# Tuning a helical minibinder against a DUF3836 protein

The target is a DUF3836 domain-containing protein from Bacteroidaceae, and the sequence used here may be just one domain of it. The binding site is mostly a stretch of beta strands rich in tyrosine, methionine and valine, with some loop and helix residues joining in.

Target sequence: MKTKVSLKTMIVSALLLVCGLSTYADNKSNLIYNSEEVNGVMVGQTVYKMDGNTLANYMKYNYKYDDQKRMTESEAMKWDADRGIWHNDMCIRYAYQGKSVTTTYYKWSNKKGEYVLVPEMTVTMDNPSM

The starting design, an 84-residue minibinder: MTEEERELLEEFYEIVKKHGLEEEFKEHVKRYEKKNGIKVESAKEMIKAALQFLLQAIMNSQDAAEALADLQLKSRKLSDYLLQ

Co-folded model of the target and the binder:
């Protein structure tokens, strides 16, 4: 562990980093999570629902980071079972300026074929302690 | 408060408790009230505050896959309510 993640630790929060794929379950919600790491950061997560003794696709998340490994984008995709594809759902972007972060929220518009800003959810706040 | 609003807030508080974020959310509500010059006294206003909290918690939960997924799922439900 500790020395294996040293380069990545210098760029991200300095804790044990999990490389590759990880799977866990939340029995209360019948959800199974499969996460993917690249270079010490979680770049994606696929969420499945337990359907009897099989897993059904449910949600998929894609994450982007800046050079300081701070999250700049969190995209959610929803499984479209009728078409057998992951369909765009929403996107959150984070812009950092000193001690402030501006959060912008986008919702996918099927009519426009693009993410559309939801202006009333744009917020600038002091950098949160979490 | 409507039944829908009550259910949304109850589910939100369960996620906050599950991931140990109670004190963080209390402090967030204080900052929210100060910034907006209001007192949070309605379910709709609390849902707005909760959504903003979730969006911030998401960016800070990159090392906790289950927490991150829970927070994102809940944020989608709250935003759907607020956007109709």
């Amino acid at each position: 562990m500790k020395t294996k993640v040293s380069l990545k630790t210098m760029i991200v929060s300095a804790l044990l980093l999990v490389c590759g794929l990880s799977t866990y379950a939340d029995n209360k919600s019948n959800l199974i999570y499969n996460s993917e790491e690249v270079n010490g950061v979680m770049v994606g997560q696929t969420v499945y629902k337990m359907d009897g003794n099989t897993l059904a696709n449910y949600m998929k998340y894609n994450y982007k980071y800046d050079d300081q490994k701070r999250m700049t984008e969190s995209e959610a995709m929803k499984w479209d079972a009728d078409r057998g594809i992951w369909h765009n759902d929403m996107c959150i972007r984070y812009a950092y300026q000193g001690k402030s972060v501006t959060t912008t929220y986008y919702k996918w518009s099927n009519k426009k074929g693009e993410y559309v800003l939801v202006p009333e959810m744009t917020v600038t706040m002091d950098n949160p302690s979490m | 408060m409507t039944e829908e609003e009550r259910e949304l807030l109850e589910e939100f508080y369960e996620i906050v408790k599950k991931h140990g974020l109670e004190e963080e959310f209390k402090e967030h509500v204080k900052r929210y009230e100060k910034k907006n010059g209001i007192k949070v006294e309605s379910a709709k206003e609390m849902i707005k505050a909760a959504l903003q909290f979730l969006l911030q918690a998401i960016m800070n939960s990159q090392d906790a896959a289950e927490a991150l997924a829970d927070l994102q799922l809940k944020s989608r439900k709250l935003s759907d309510y607020l956007l109709q």

Every structure and binding effect below is computed, and none has been measured in a lab. Each candidate makes a single swap in the binder and is ranked against the parent, meaning the best design so far.

## Leu73 to Phe

Binder Leu73, on helix 4, rests against target Tyr58 and Met59. Is the Phe variant a weaker or stronger partner for the target?

Prediction: Weaker, it appears. The ring keeps target Tyr58 but loses Met59, so flexible leucine probably fits this patch better than a flat aromatic. Leu73 stays.

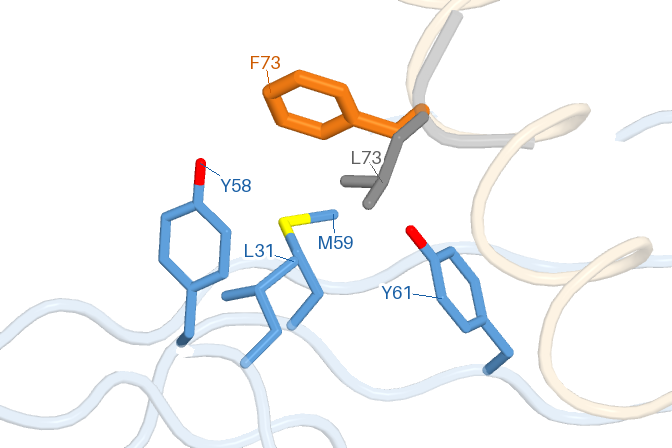
Leu73 to Phe, with the old side chain in gray, the new one in orange, and target Leu31, Tyr58, Met59 and Tyr61 in blue. Here and below, any dashes link polar atoms that lie close in one sampled model; the description keeps to bonds found in a majority of the models.

## Asn60 to Ile

On helix 3, binder Asn60 only grazes target Met130. Would Ile tighten or loosen the grip?

Prediction: Loosen it, by a lot. Ile60 merely brushes target Pro128 and Ser129, and binder Ser79 loses target Met121. A greasy group left largely unburied may be costly, though these contacts hardly explain so large a drop. Asn60 stays.

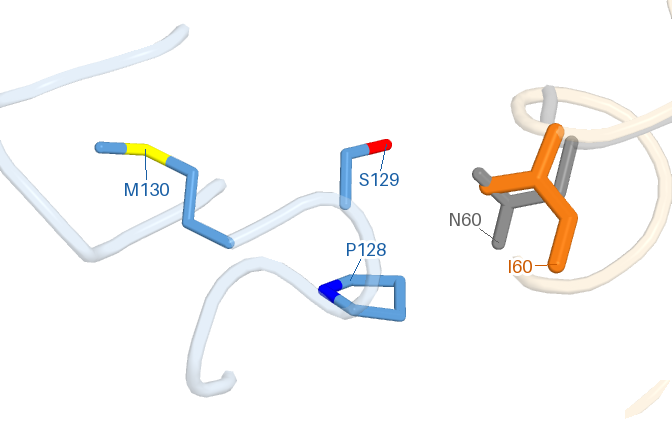
Asn60 to Ile beside target Pro128, Ser129 and Met130.

## Glu24 to Gln

Binder Glu24, on helix 2, leans on target Met130. Does Gln bring stronger binding than the parent's?

Prediction: No, modelled binding roughly matches. Gln24 makes no lasting contact with the target, which suggests that neither the charge nor the touch on Met130 matters much. The parent is unchanged.

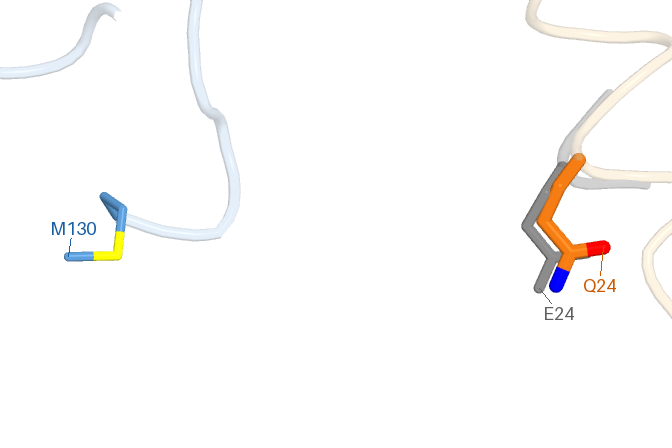
Glu24 to Gln with target Met130.

## Ala69 to Trp

Binder Ala69, on helix 4, sits against target Tyr33. Is the Trp variant an improvement over the parent?

Prediction: No, it's on par. Trp69 spreads across target Leu31, Tyr33 and Val47. Other contacts come and go, with the salt bridge from binder Lys18 to target Asp26 among the losses, so the changes may cancel. The swap is not kept.

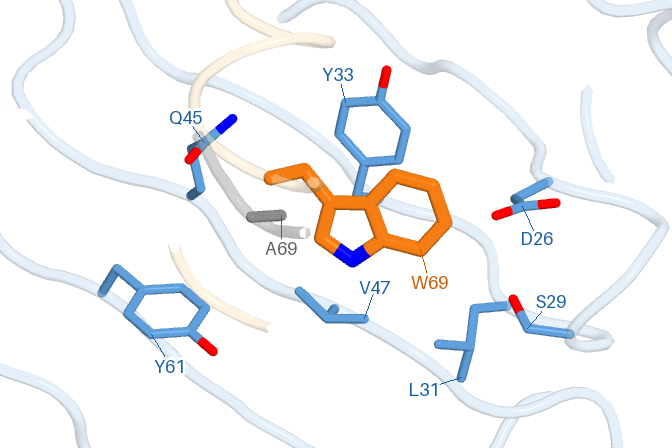
Ala69 to Trp among target residues including Leu31, Tyr33 and Val47.

## Ile58 to Val

Binder Ile58, on helix 3, lightly touches target Met71, Ser74, Ile92 and Tyr94. Does Val make a weaker or stronger partner?

Prediction: Weaker, it seems. One carbon shorter, Val58 no longer reaches target Ile92. Even a light contact may fill useful space, and valine is also less comfortable in a helix. Ile58 stays.

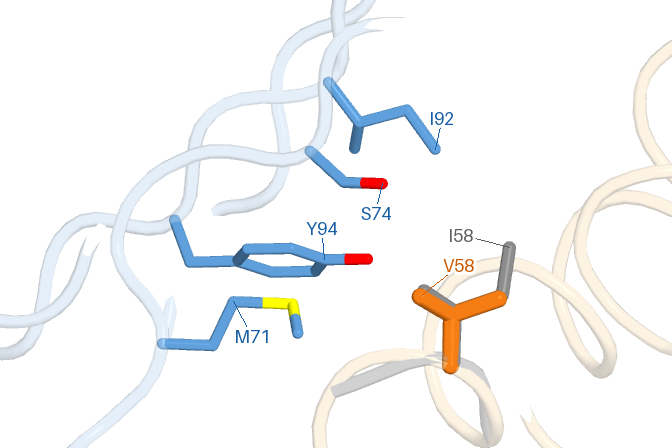
Ile58 to Val near target Met71, Ser74, Ile92 and Tyr94.

## Asp70 to Lys

Binder Asp70, on helix 4, hydrogen-bonds to target Tyr33 and lies near another negative charge, target Asp26. Would Lys tighten or loosen the hold?

Prediction: Loosen it, sharply. The variant cannot be placed reliably on the target, so its contacts are unknown. Losing the hydrogen bond could contribute, but that is a guess. Asp70 stays.

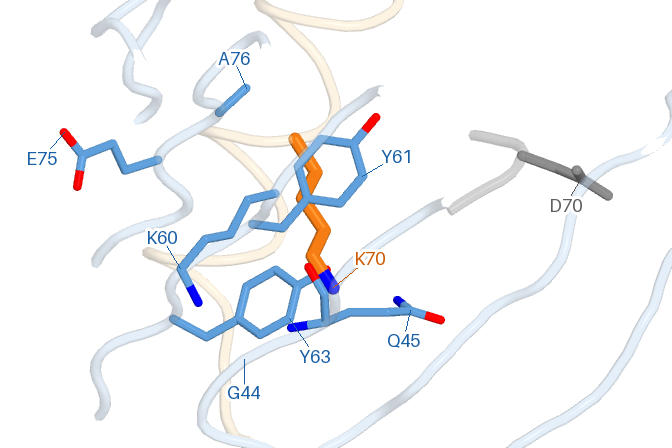
Asp70 to Lys, overlaid on the parent's pose, with target residues including Gln45, Lys60, Tyr61 and Tyr63.

## Ala65 to Ile

Early in helix 4, binder Ala65 nestles against target Tyr24 and Met42, with backbone hydrogen bonds to Tyr24 and Gln45. Does Ile strengthen binding?

Prediction: No, computed binding weakens greatly. Ile65 meets target Ser35 and Met42 and keeps the Gln45 bond, but loses Tyr24 altogether. A bulky, branched side chain may be too much for this corner. The swap is dropped.

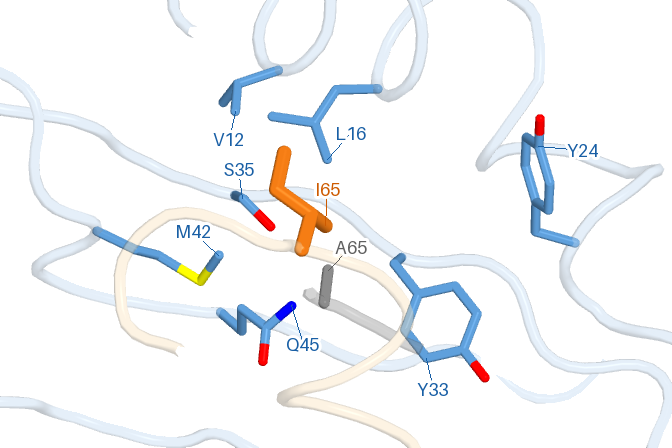
Ala65 to Ile among target residues including Tyr24, Ser35, Met42 and Gln45.

## Leu68 to Phe

Binder Leu68, on helix 4, lies against target Tyr63. Does Phe improve on the parent?

Prediction: No, it's a big step backward. Phe68 reaches target Met42, Tyr63 and Met71, but the binder shifts, and helix 3 gives up contacts with target Ile92, Tyr96 and Met121 while making others. The ring probably nudges the binder out of a better seat. Leu68 stays.

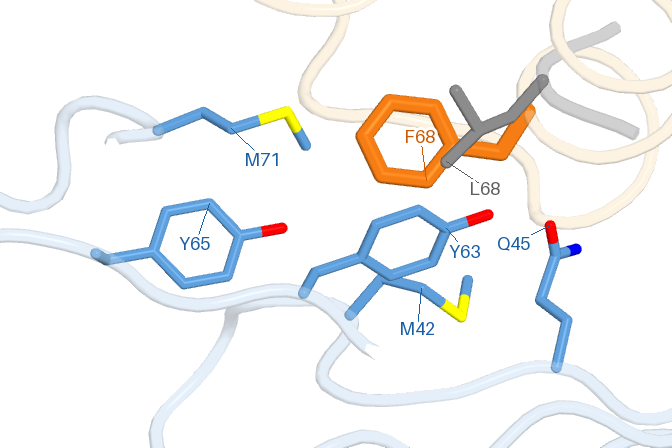
Leu68 to Phe with target Met42, Gln45, Tyr63, Tyr65 and Met71.

## Ala65 to Pro

Binder Ala65 touches target Tyr24 and Met42 and has backbone hydrogen bonds with Tyr24 and Gln45. Is the Pro variant a weaker or stronger partner?

Prediction: Stronger, it appears. Pro65 loses the hydrogen bond to Tyr24 but keeps the rest, including the packing against Tyr24 that Ile gives up. Proline is compact and often suits a helix's first turn, so it may steady the backbone without crowding. This candidate becomes the parent.

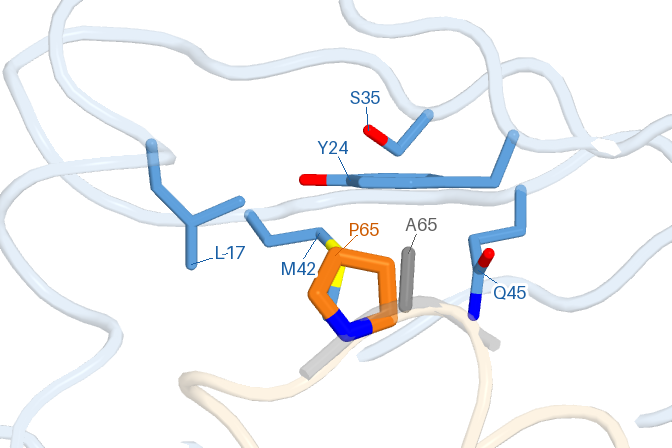
Ala65 to Pro with target Leu17, Tyr24, Ser35, Met42 and Gln45.

## Leu51 to Arg

Binder Leu51, on helix 3, presses on target Met121. Would Arg tighten or loosen the grip?

Prediction: Tighten it. Arg51 still lies against Met121 and adds a hydrogen bond to its backbone. Elsewhere, packing grows while binder Gln72 and Ser79 each lose a hydrogen bond. Arginine's carbon stem likely stands in for leucine while its tip adds a polar anchor. Arg51 joins Pro65 in the parent.

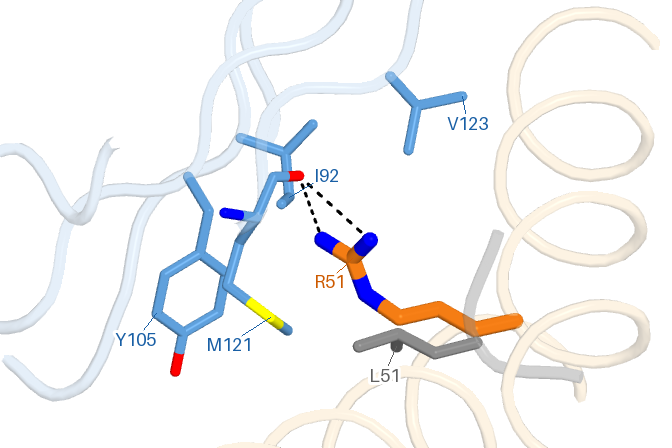
Leu51 to Arg near target Ile92, Tyr105, Met121 and Val123.

## Ala69 to Thr

In this parent, binder Ala69 still contacts target Tyr33. Does Thr bring stronger binding?

Prediction: No, expected binding is about the same. Thr69 trades Tyr33 for a hydrogen bond to target Gln45 and a contact with Val47, and the binder moves. It looks like an even exchange, and the swap is not kept.

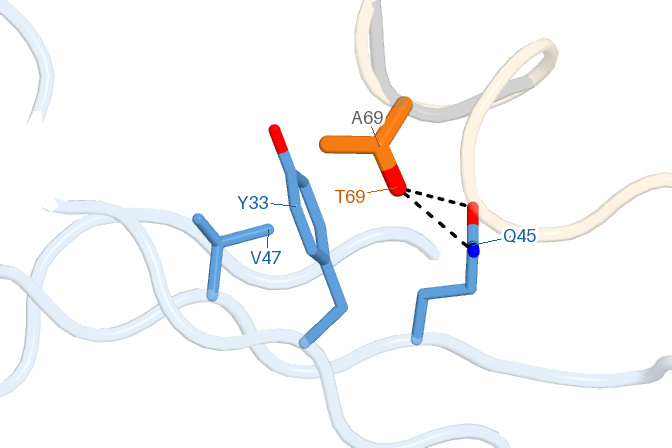
Ala69 to Thr, with the parent overlaid on the new pose, beside target Tyr33, Gln45 and Val47.

## Gln72 to Phe

Binder Gln72, on helix 4, touches target Tyr61 and hydrogen-bonds to Ser74. Is the Phe variant an improvement?

Prediction: No, it's roughly level. Phe72 covers a broad patch including target Tyr61, Tyr63, Met90 and Ile92. However, the hydrogen bond goes, and binder Leu73 loses target Met59 and Tyr61, which may offset the added burial. Gln72 stays.

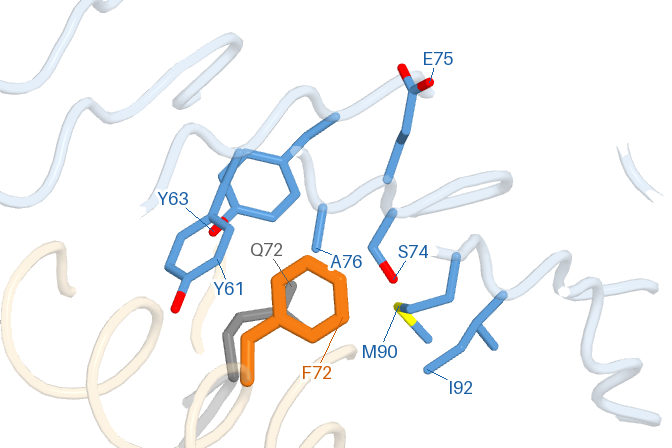
Gln72 to Phe among target residues including Tyr61, Tyr63, Ser74, Met90 and Ile92.

## Leu68 to Trp

Binder Leu68 now contacts target Met42 as well as Tyr63. Does Trp make a weaker or stronger partner?

Prediction: Much weaker, it appears. Trp68 adds target Tyr65 and Met71, but the binder is displaced and its Gln62 loses target Tyr65. As with Phe, the ring seems too large to fit without disturbing its surroundings. Leu68 stays.

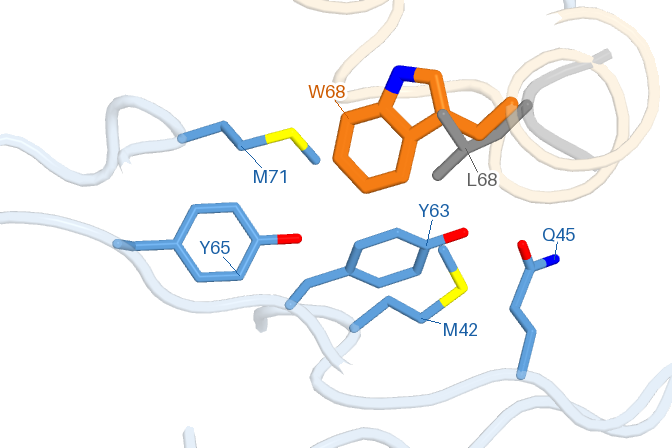
Leu68 to Trp with target Met42, Gln45, Tyr63, Tyr65 and Met71.

## Gln56 to Met

Binder Gln56, on helix 3, rests on target Met125. Would Met tighten or loosen the hold?

Prediction: Neither, likely. Met56 keeps that contact and adds target Pro128, but the binder resettles, gaining and losing contacts elsewhere. This spot seems to accept a long side chain whether polar or not. Gln56 stays.

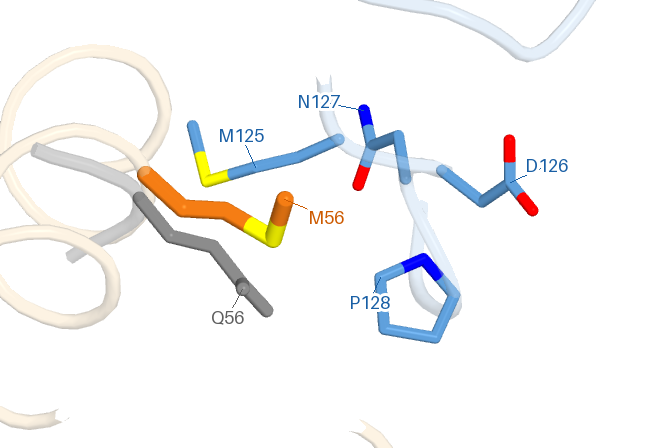
Gln56 to Met beside target Met125, Asp126, Asn127 and Pro128.

## Leu68 to Phe, alongside Pro65 and Arg51

With Pro65 and Arg51 in place, binder Leu68 sits against target Met42 and Tyr63. Does Phe strengthen binding in this setting?

Prediction: No, modelled binding weakens, though less drastically than before. Phe68 again adds target Met71 and the pose moves. Binder Ile58 loses that same methionine, and binder Leu55 loses target Val123, so the ring may be taking a neighbor's space. Leu68 stays.

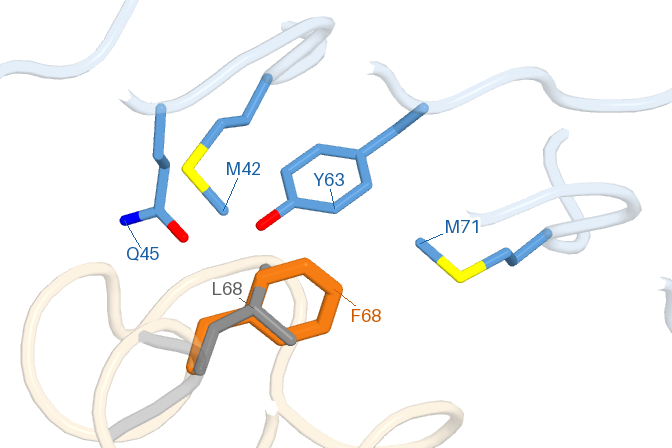
Leu68 to Phe with target Met42, Gln45, Tyr63 and Met71.

## Ala69 to Ile

Binder Ala69 offers its methyl group to target Tyr33. Is the Ile variant an improvement over the parent?

Prediction: Yes, an improvement. Ile69 holds target Tyr33 and extends to Gln45 and Val47. The pose adjusts, restoring the hydrogen bond from binder Gln72 to target Tyr63 while binder Leu73 and Arg76 shed some packing.

Thr lets go of Tyr33, and Trp, on an earlier parent, reaches both Tyr33 and Val47 to no benefit. A medium-sized nonpolar shape may therefore matter more than reach alone. Ile69 is carried forward.

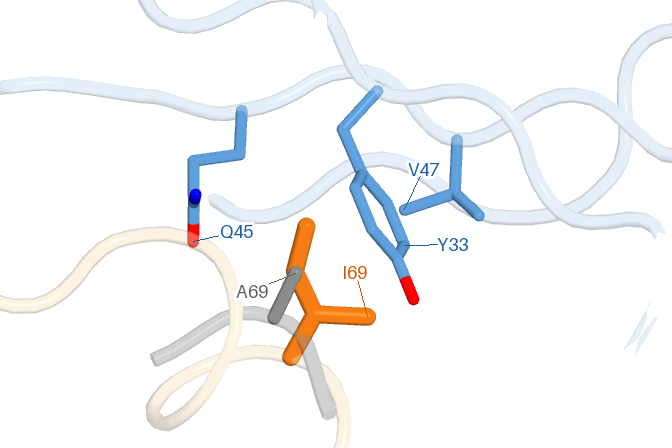
Ala69 to Ile beside target Tyr33, Gln45 and Val47.

## The resulting design

The best design combines Ala65 to Pro, Leu51 to Arg and Ala69 to Ile. It is predicted to bind far better than the start, and its interface is modelled with confidence.

Final sequence: MTEEERELLEEFYEIVKKHGLEEEFKEHVKRYEKKNGIKVESAKEMIKAARQFLLQAIMNSQDAPEALIDLQLKSRKLSDYLLQ

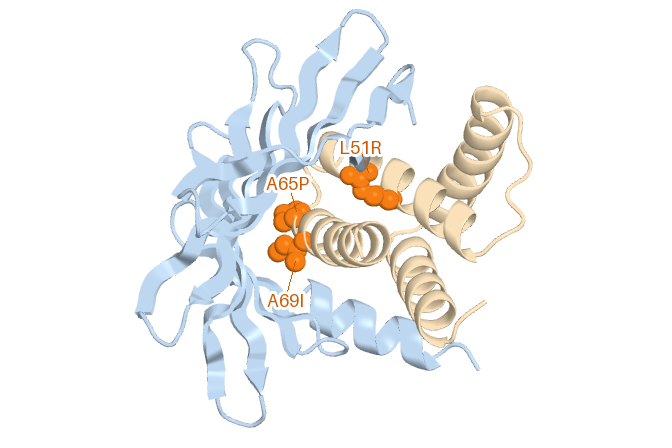
The final complex, with the target in pale blue, the binder in pale orange, and side chains that differ from the start as orange spheres.

## What this target wants from a binder

The predictions favor an interface carried by helices 3 and 4. On helix 3, nonpolar Leu55 and Met59 cover the strands around target Ile92, Tyr94 and Tyr96, while binder Gln52 and Gln56 lie against target Met125. Position 51 does better with arginine, which both touches target Met121 and bonds to its backbone.

On helix 4, they favor a compact proline at 65, leucine at 68 against target Tyr63, and a medium-sized nonpolar residue at 69 over target Tyr33 and Val47. Binder Gln72 supplies hydrogen bonds, although Phe does about as well. Farther along, binder Arg76 pairs with target Asp89, and binder Leu82 and Leu83 close around target Met121.

The predictions disfavor the aromatic rings tried at 68 and 73, isoleucine at 60 or 65, trimming Ile58 to valine, and turning Asp70 into lysine. Extra contacts alone are a poor guide here, so size each side chain to its spot and check what the rest of the interface gives up in return.